Engineer: The target is a galectin from Diprotodontia: MNQEVHLEGLSLQPGARIKVKGFIQAAAKLFRINLGKDEQNIGLHFNPRFNYIGDHNVIVCNSRKGDRWGAEQRETNFPFEDMRTVEVNFIFEGKQFRVKLPNGHEFTFPNRLEMEEINFLSVYGDFYVRRVDFE

The starting antibody Fv is: VH: QVQLVQSGAEVKKPGASVKVSCKAFGYIDPYQVMHWVRQAPGQGLEWVGWIEFDYGETNYAQKFQGRVTMTRDTSISTAYMELSRLRSDDTAVYYCARLNIYIDAFDIWGQGTMVTVSS VL: DIQMTQSPSSVSASVGDRVTIACRASESVGNYLNWYQQRPGKAPQLLIYAASNLQSGVPSRFSGSGSGTDFTLTINSLQPEDFATYYCQQAYSSRYTFGGGTKLEIK

Modelled complex:
């Protein structure tokens, strides 16, 4: 497992904007951006899959509470290519997360854990983080 | 150099459960995924499901939904498959197989675990 | 789920023969098609991945071809150790499926 970024102790309130800018590595399989309370309690698991375990150019979103994963939400608008620098924007809206993709497409994901704030951000996979901005 | 070693044969009565283990030895690639495949006597290969090691994500064949649970213990590099409410037609050899994510194929297989369900 | 259909279900052949085995997918799987060999009493072993690529250590008398829905495994000049059961398997969808198998027997 390769880890790029692991931020703890955050206190991001509803309305917070999170921008993650990074470089997608050659022949990428996947990358993962997590927003949650900690590694075991993830409000939004954002997982673009290029070619991995039967998934092809699909964004898989989910939540995690302890050892249990929720129902997957799959987004077929896939604007990622390897060997490119991209920026993904997240807005924590309180009752949901809003995701703004590099091509302008947006979707939402419910705050299933009913988190009052975001305490944790991690980025894993075939993705070199260049910058993380909080607003 | 990866080897998969499975737990020993099991004999069970209908209605019981069985839990088969599969321990990986050697270097483990990132994003490891373990598949389970079964084979009834004289029959073909049947995919049961997979578990991803880092995050514990699973996917099961439709016929096993509700009866199969796959888990793993990353500290000992071991995957588990538990099948409940056993019936005589669950008698099979159960294999674990590593998915090589770079070629999308099962390049390493365990030796198999015979599970016999009889009254 | 994607159904995989193999034909024939069995074939009888002699050492030195050329044998072909067909595999058809119920929908396109691109080139995400693998072939496995299983000798009696043994676990399966990978022969071919991505329709046509030989796994390390597999003799060149084995070849795979096809894409989309129709695939073929060819064994040229059969050897005694080739008498086994052969399975195709799609790796396109997240719910992997196998063909029914083709048993290759000595004549």
């Amino acid at each position: 497992m390769n880890q790029e970024v692991h931020l703890e102790g955050l206190s991001l309130q509803p309305g917070a904007r999170i921008k993650v800018k990074g470089f997608i590595q050659a022949a990428a399989k996947l990358f993962r951006i997590n927003l949650g309370k900690d590694e075991q309690n993830i409000g939004l698991h954002f997982n673009p899959r290029f070619n991995y375990i039967g998934d092809h150019n699909v964004i898989v979103c989910n939540s995690r509470k302890g050892d249990r994963w929720g129902a997957e939400q799959r987004e077929t608008n896939f604007p990622f290519e390897d060997m490119r620098t991209v920026e993904v924007n997240f807005i924590f809206e309180g009752k949901q997360f809003r995701v703004k993709l590099p091509n302008g497409h947006e979707f939402t994901f419910p705050n299933r854990l009913e988190m009052e704030e975001i305490n944790f951000l991690s980025v894993y996979g075939d993705f070199y983080v260049r910058r993380v901005d909080f607003e | 150099q990866v080897q998969l070693v499975q737990s020993g044969a099991e004999v069970k009565k209908p209605g019981a459960s069985v839990k088969v283990s599969c321990k990986a030895f050697g270097y483990i690639d990132p994003y490891q995924v373990m598949h389970w495949v079964r084979q009834a006597p004289g029959q073909g290969l049947e995919w049961v499901g997979w578990i991803e090691f880092d995050y514990g994500e699973t996917n099961y064949a439709q016929k096993f939904q509700g009866r199969v649970t796959m888990t793993r213990d990353t500290s000992i590099s071991t995957a588990y498959m538990e099948l409940s409410r056993l019936r005589s037609d669950d008698t099979a050899v159960y294999y674990c197989a590593r998915l090589n994510i770079y070629i999308d194929a099962f390049d390493i297989w365990g030796q198999g675990t015979m599970v016999t369900v009889s009254s | 789920d994607i159904q995989m259909t193999q034909s024939p279900s069995s074939v009888s052949a002699s050492v030195g023969d050329r044998v072909t085995i067909a595999c058809r997918a119920s929908e396109s799987v691109g080139n995400y098609l693998n072939w496995y060999q299983q000798r009696p009493g043994k676990a399966p072993q990978l022969l071919i991945y991505a329709a046509s690529n030989l796994q390390s250590g597999v003799p060149s008398r084995f070849s795979g071809s096809g894409s989309g829905t129709d695939f073929t495994l060819t064994i040229n000049s059969l050897q005694p150790e080739d008498f086994a059961t052969y399975y195709c398997q799609q790796a396109y969808s997240s719910r992997y499926t196998f063909g029914g198998g083709t048993k290759l027997e000595i004549k």

Where do they meet?

Analyst: The heavy chain covers target loop residues Lys29, Tyr52, Ile53, Trp69 and Asp126, plus strand residues Arg32 and Arg49. The light chain meets target Asn51, Ile53 and His56. All structures and binding effects here come from prediction, not laboratory tests. Numbering is sequential along each chain, and residues not labelled heavy or light are the target's.

Engineer: The first trial is heavy p.Trp50Gln in CDR-H2, where tryptophan rests against Ile53. Is the variant predicted to bind less well than the start?

Analyst: Yes, far less well. No reliable pose emerges, which suggests that Ile53 needs a broad hydrophobic partner.

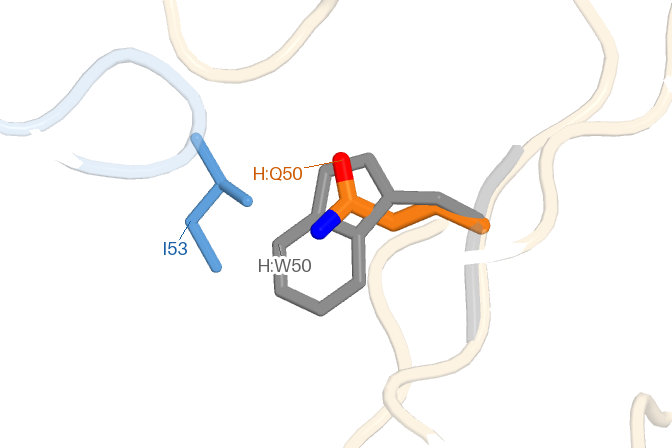
Heavy p.Trp50Gln is laid onto the earlier pose beside Ile53, with the old side chain gray, the new orange and the target blue. Only one of the repeated predictions is pictured each time, with dashes for its possible hydrogen bonds; the text counts only contacts that most of the models share.

Engineer: Heavy Ile101 in CDR-H3 touches Tyr52 and makes a backbone hydrogen bond with Lys29. True or false: heavy p.Ile101Val would boost predicted affinity.

Analyst: True, and this becomes the working design. The bond survives, but the Tyr52 contact goes, and heavy Tyr31 loses its Gly125 contact and backbone bond with Tyr52. These losses do not explain the gain.

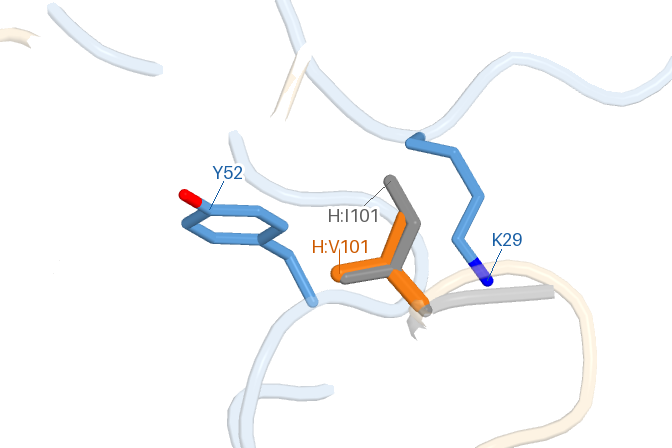
Heavy p.Ile101Val is shown with Lys29 and Tyr52.

Engineer: Heavy p.Pro30Lys replaces a CDR-H1 proline with no lasting target contact. Is it predicted to bind more strongly?

Analyst: Yes, it appears to, and it is carried forward. Lysine lies against Asn2 and forms a salt bridge with Asp126, so the gain plausibly comes from pairing opposite charges.

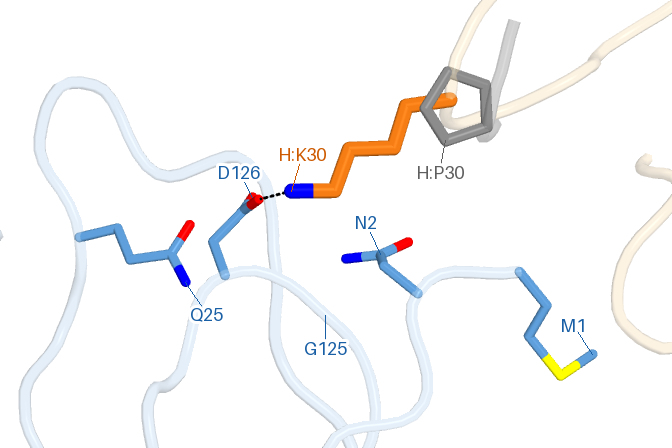
Heavy p.Pro30Lys is shown with Met1, Asn2, Gln25, Gly125 and Asp126.

Engineer: Heavy Asp54 in CDR-H2 touches Met1 and forms a salt bridge with Arg32. Will the target be bound less tightly after heavy p.Asp54Ser?

Analyst: Yes, far less tightly in the prediction, so aspartate stays. Serine only grazes Arg32 and the binder shifts, suggesting that the charge pair helps anchor it.

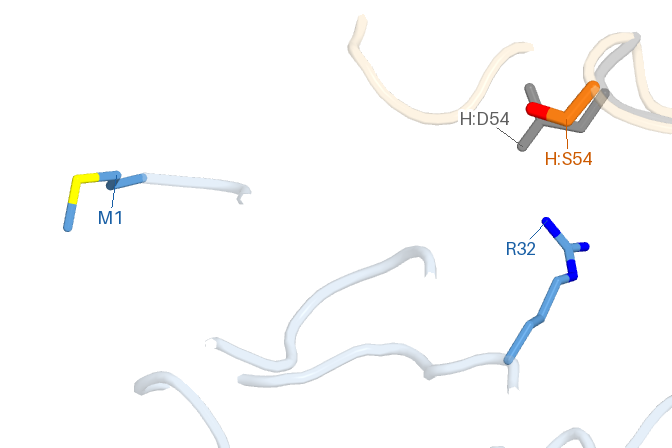
Heavy p.Asp54Ser is shown with Met1 and Arg32.

Engineer: Light Ser93 in CDR-L3 just brushes Gly54. Does light p.Ser93Thr bind less well than the working design?

Analyst: No, it is predicted to bind about as well, and serine stays. Threonine also just brushes Gly54, so its extra methyl apparently finds little to do.

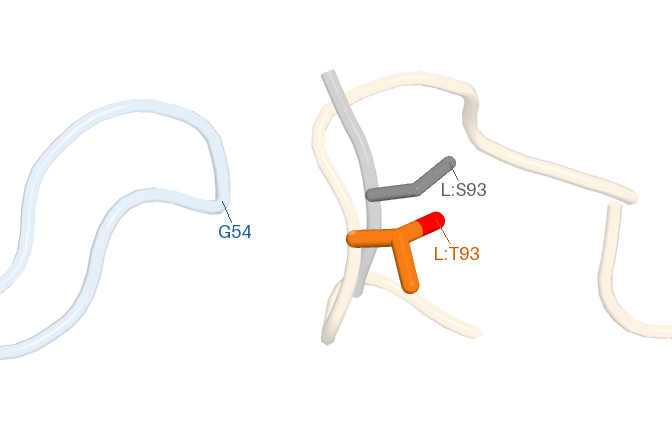
Light p.Ser93Thr is shown with Gly54.

Engineer: Heavy Tyr102 in CDR-H3 leans on Lys29. True or false: heavy p.Tyr102Phe would raise computed affinity.

Analyst: False; it falls sharply, and tyrosine stays. The ring still meets Lys29, but heavy Val101 loses its packing there. The hydroxyl may help position the loop, though no target bond accounts for that.

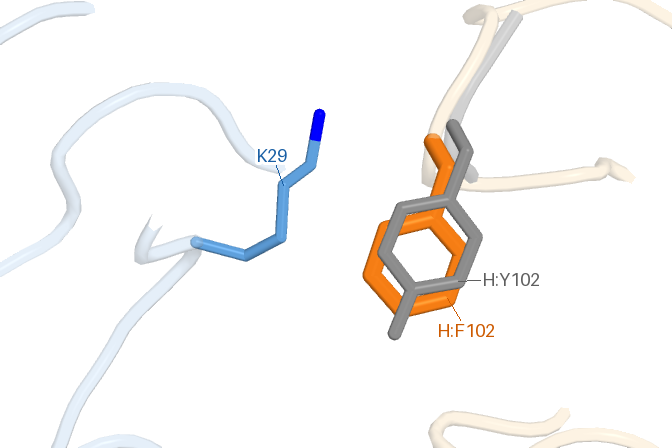
Heavy p.Tyr102Phe is shown with Lys29.

Engineer: Light Tyr96 in CDR-L3 now only skims Ile53 and Gly54. Is light p.Tyr96Leu predicted to bind more strongly?

Analyst: No, much more weakly, so it is dropped. Leucine keeps no stable contact and the binder moves. CDR-H2 gains hydrogen bonds to Tyr52, His45 and Trp69, but the Arg32 salt bridge and CDR-H3 packing against Lys29 disappear. The ring probably supports the binder's orientation.

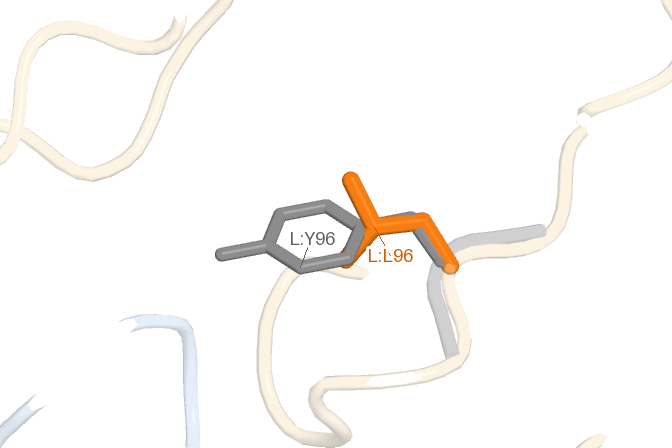
Light p.Tyr96Leu is shown with the old binder laid onto the new pose and no target residue near enough to draw.

Engineer: Heavy Lys30 contacts Asn2 and Asp126, while heavy Asp104 in CDR-H3 grazes Asn51. Will binding be less tight after heavy p.Lys30Leu/p.Asp104Thr?

Analyst: Yes, modelled binding is far weaker, and neither is kept. Leucine touches Asn2 and Tyr124, threonine still grazes Asn51, and heavy Val101 moves its packing from Lys29 to Tyr52. Losing the Asp126 salt bridge may matter, but this trial cannot separate the replacements.

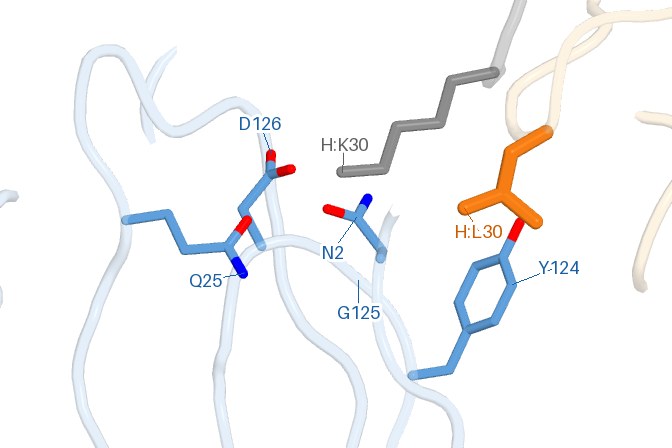
Heavy p.Lys30Leu is shown with Asn2, Gln25, Tyr124, Gly125 and Asp126.

Engineer: Heavy Val101 holds Lys29 through packing and a backbone bond. Does heavy p.Val101Ala bind less well?

Analyst: Yes, far less well by prediction, so valine stays. No dependable pose emerges. Although valine improves on the larger isoleucine, alanine may leave too little side chain to support this loop.

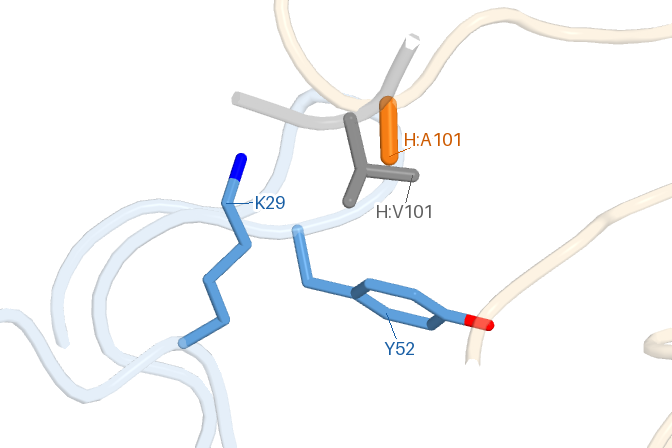
Heavy p.Val101Ala is shown with Lys29 and Tyr52.

Engineer: Heavy Glu57 in CDR-H2 forms a salt bridge with Arg49 but sits near the like-charged Glu72. True or false: heavy p.Glu57Ser would boost affinity.

Analyst: False; predicted affinity goes down, and glutamate stays. Serine makes no lasting contact. Heavy Asp54 loses its Arg32 bridge and heavy Tyr55 its Asn34 bond, while contacts form elsewhere with Tyr52 and Tyr124. Attraction to Arg49 seems to outweigh repulsion from Glu72.

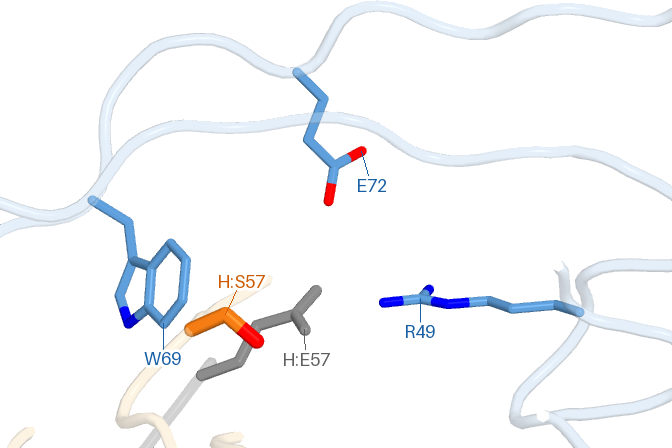
Heavy p.Glu57Ser is shown with Arg49, Trp69 and Glu72.

Engineer: Heavy p.Glu57Trp/p.Val101Gln changes those partners of Arg49 and Lys29 together. Is it predicted to bind more strongly?

Analyst: No, more weakly, so the working design stands. Tryptophan trades the Arg49 bridge for packing against His45 and Trp69. Glutamine keeps the backbone bond and touches Tyr52. Heavy Asp104 gains bonds to Lys29 and Asn51, but heavy positions 101 and 102 stop packing against Lys29. Either replacement could be responsible.

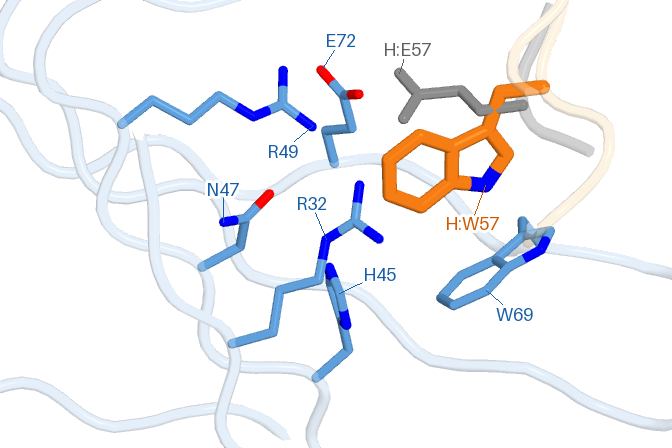
Heavy p.Glu57Trp is shown with Arg32, His45, Asn47, Arg49, Trp69 and Glu72.

Engineer: Heavy Met34 in CDR-H1 has no stable target contact, and light Ser94 in CDR-L3 skims Ile53 and Gly54. Will binding be less tight after heavy p.Met34Ile/light p.Ser94Arg?

Analyst: No, it is predicted to be tighter, and both join the working design. Isoleucine makes no lasting contact either. Arginine lies against Gly54, Asp55 and Arg74, and its salt bridge with Asp55 may outweigh repulsion from Arg49 and Arg74. Heavy Asp54 adds packing against Arg32, and heavy Asp104 bonds to Asn51. This trial alone cannot assign credit.

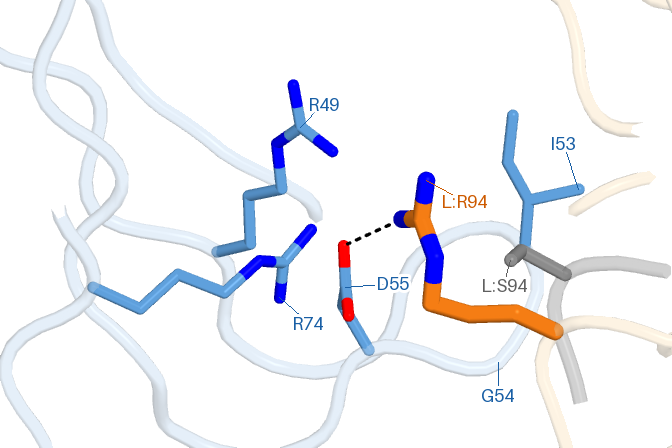
Light p.Ser94Arg is shown with Arg49, Ile53, Gly54, Asp55 and Arg74.

Engineer: Heavy Tyr31 in CDR-H1 nestles among Lys29, Leu30, Tyr52 and Asp126, hydrogen bonding to the aspartate. Does heavy p.Tyr31Ile bind less well?

Analyst: Yes, computed binding is far weaker, so tyrosine stays. Isoleucine loses those contacts, heavy Lys30 leaves Asn2 and Asp126, and heavy Asp54 loses its Arg32 packing. New bonds from heavy Glu52 to Arg32 and Tyr52 apparently cannot compensate. The ring and hydroxyl likely seat this loop.

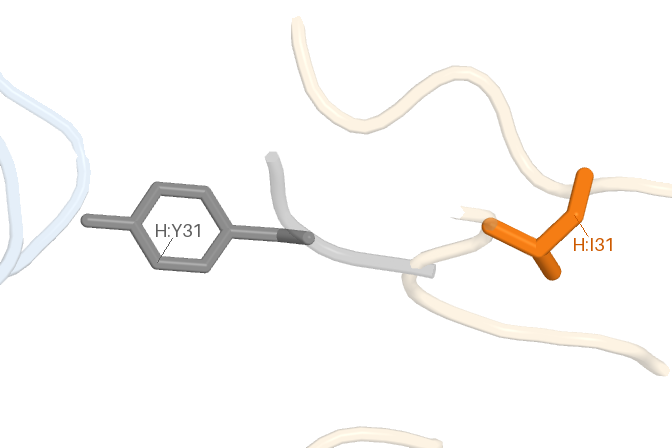
Heavy p.Tyr31Ile is shown with the old binder laid onto the new pose and no target residue near enough to draw.

Engineer: Light p.Arg94Ser removes the arginine paired with Asp55 while retaining heavy Ile34. True or false: affinity would rise.

Analyst: False; predicted affinity falls, so arginine stays. Serine again merely skims Ile53 and Gly54, though heavy Tyr55 gains a backbone bond with Trp69. This isolates a benefit from arginine, probably its salt bridge.

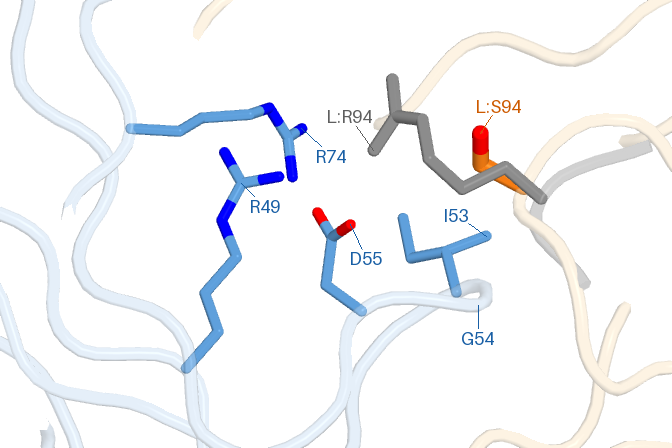
Light p.Arg94Ser is shown with Arg49, Ile53, Gly54, Asp55 and Arg74.

Engineer: Which design comes out best?

Analyst: The one carrying heavy p.Pro30Lys/p.Met34Ile/p.Ile101Val and light p.Ser94Arg, predicted to bind far better than the start, with a confidently modelled interface: VH: QVQLVQSGAEVKKPGASVKVSCKAFGYIDKYQVIHWVRQAPGQGLEWVGWIEFDYGETNYAQKFQGRVTMTRDTSISTAYMELSRLRSDDTAVYYCARLNVYIDAFDIWGQGTMVTVSS VL: DIQMTQSPSSVSASVGDRVTIACRASESVGNYLNWYQQRPGKAPQLLIYAASNLQSGVPSRFSGSGSGTDFTLTINSLQPEDFATYYCQQAYSRRYTFGGGTKLEIK

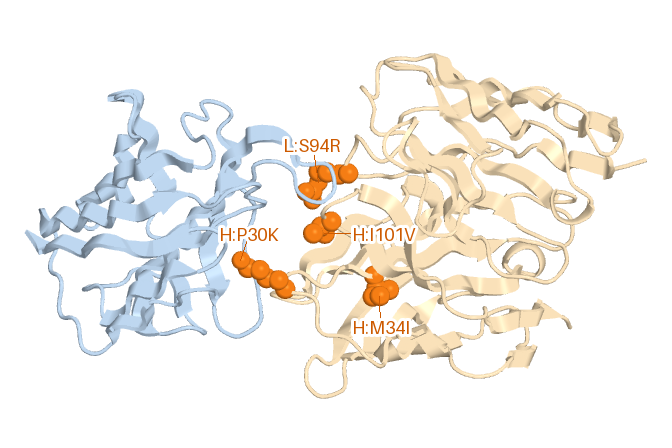
The final complex shows the target pale blue and the binder pale orange, with side chains that differ from the start as orange spheres.

Engineer: What does this target want from a binder?

Analyst: The predictions favor complementary charges: heavy Lys30 for Asp126, light Arg94 for Asp55, and heavy Asp54 and heavy Glu57 for Arg32 and Arg49. They favor aromatics too: heavy Trp50 and light Tyr96 at Ile53, heavy Tyr31 by Tyr52 and Asp126, and heavy Tyr102, hydroxyl included, at Lys29. Valine does best among the residues tried at heavy 101, light 93 tolerates threonine, and the value of heavy Ile34 is unresolved. They disfavor neutralizing those charges, swapping the rings for smaller side chains, or trimming heavy 101 to alanine.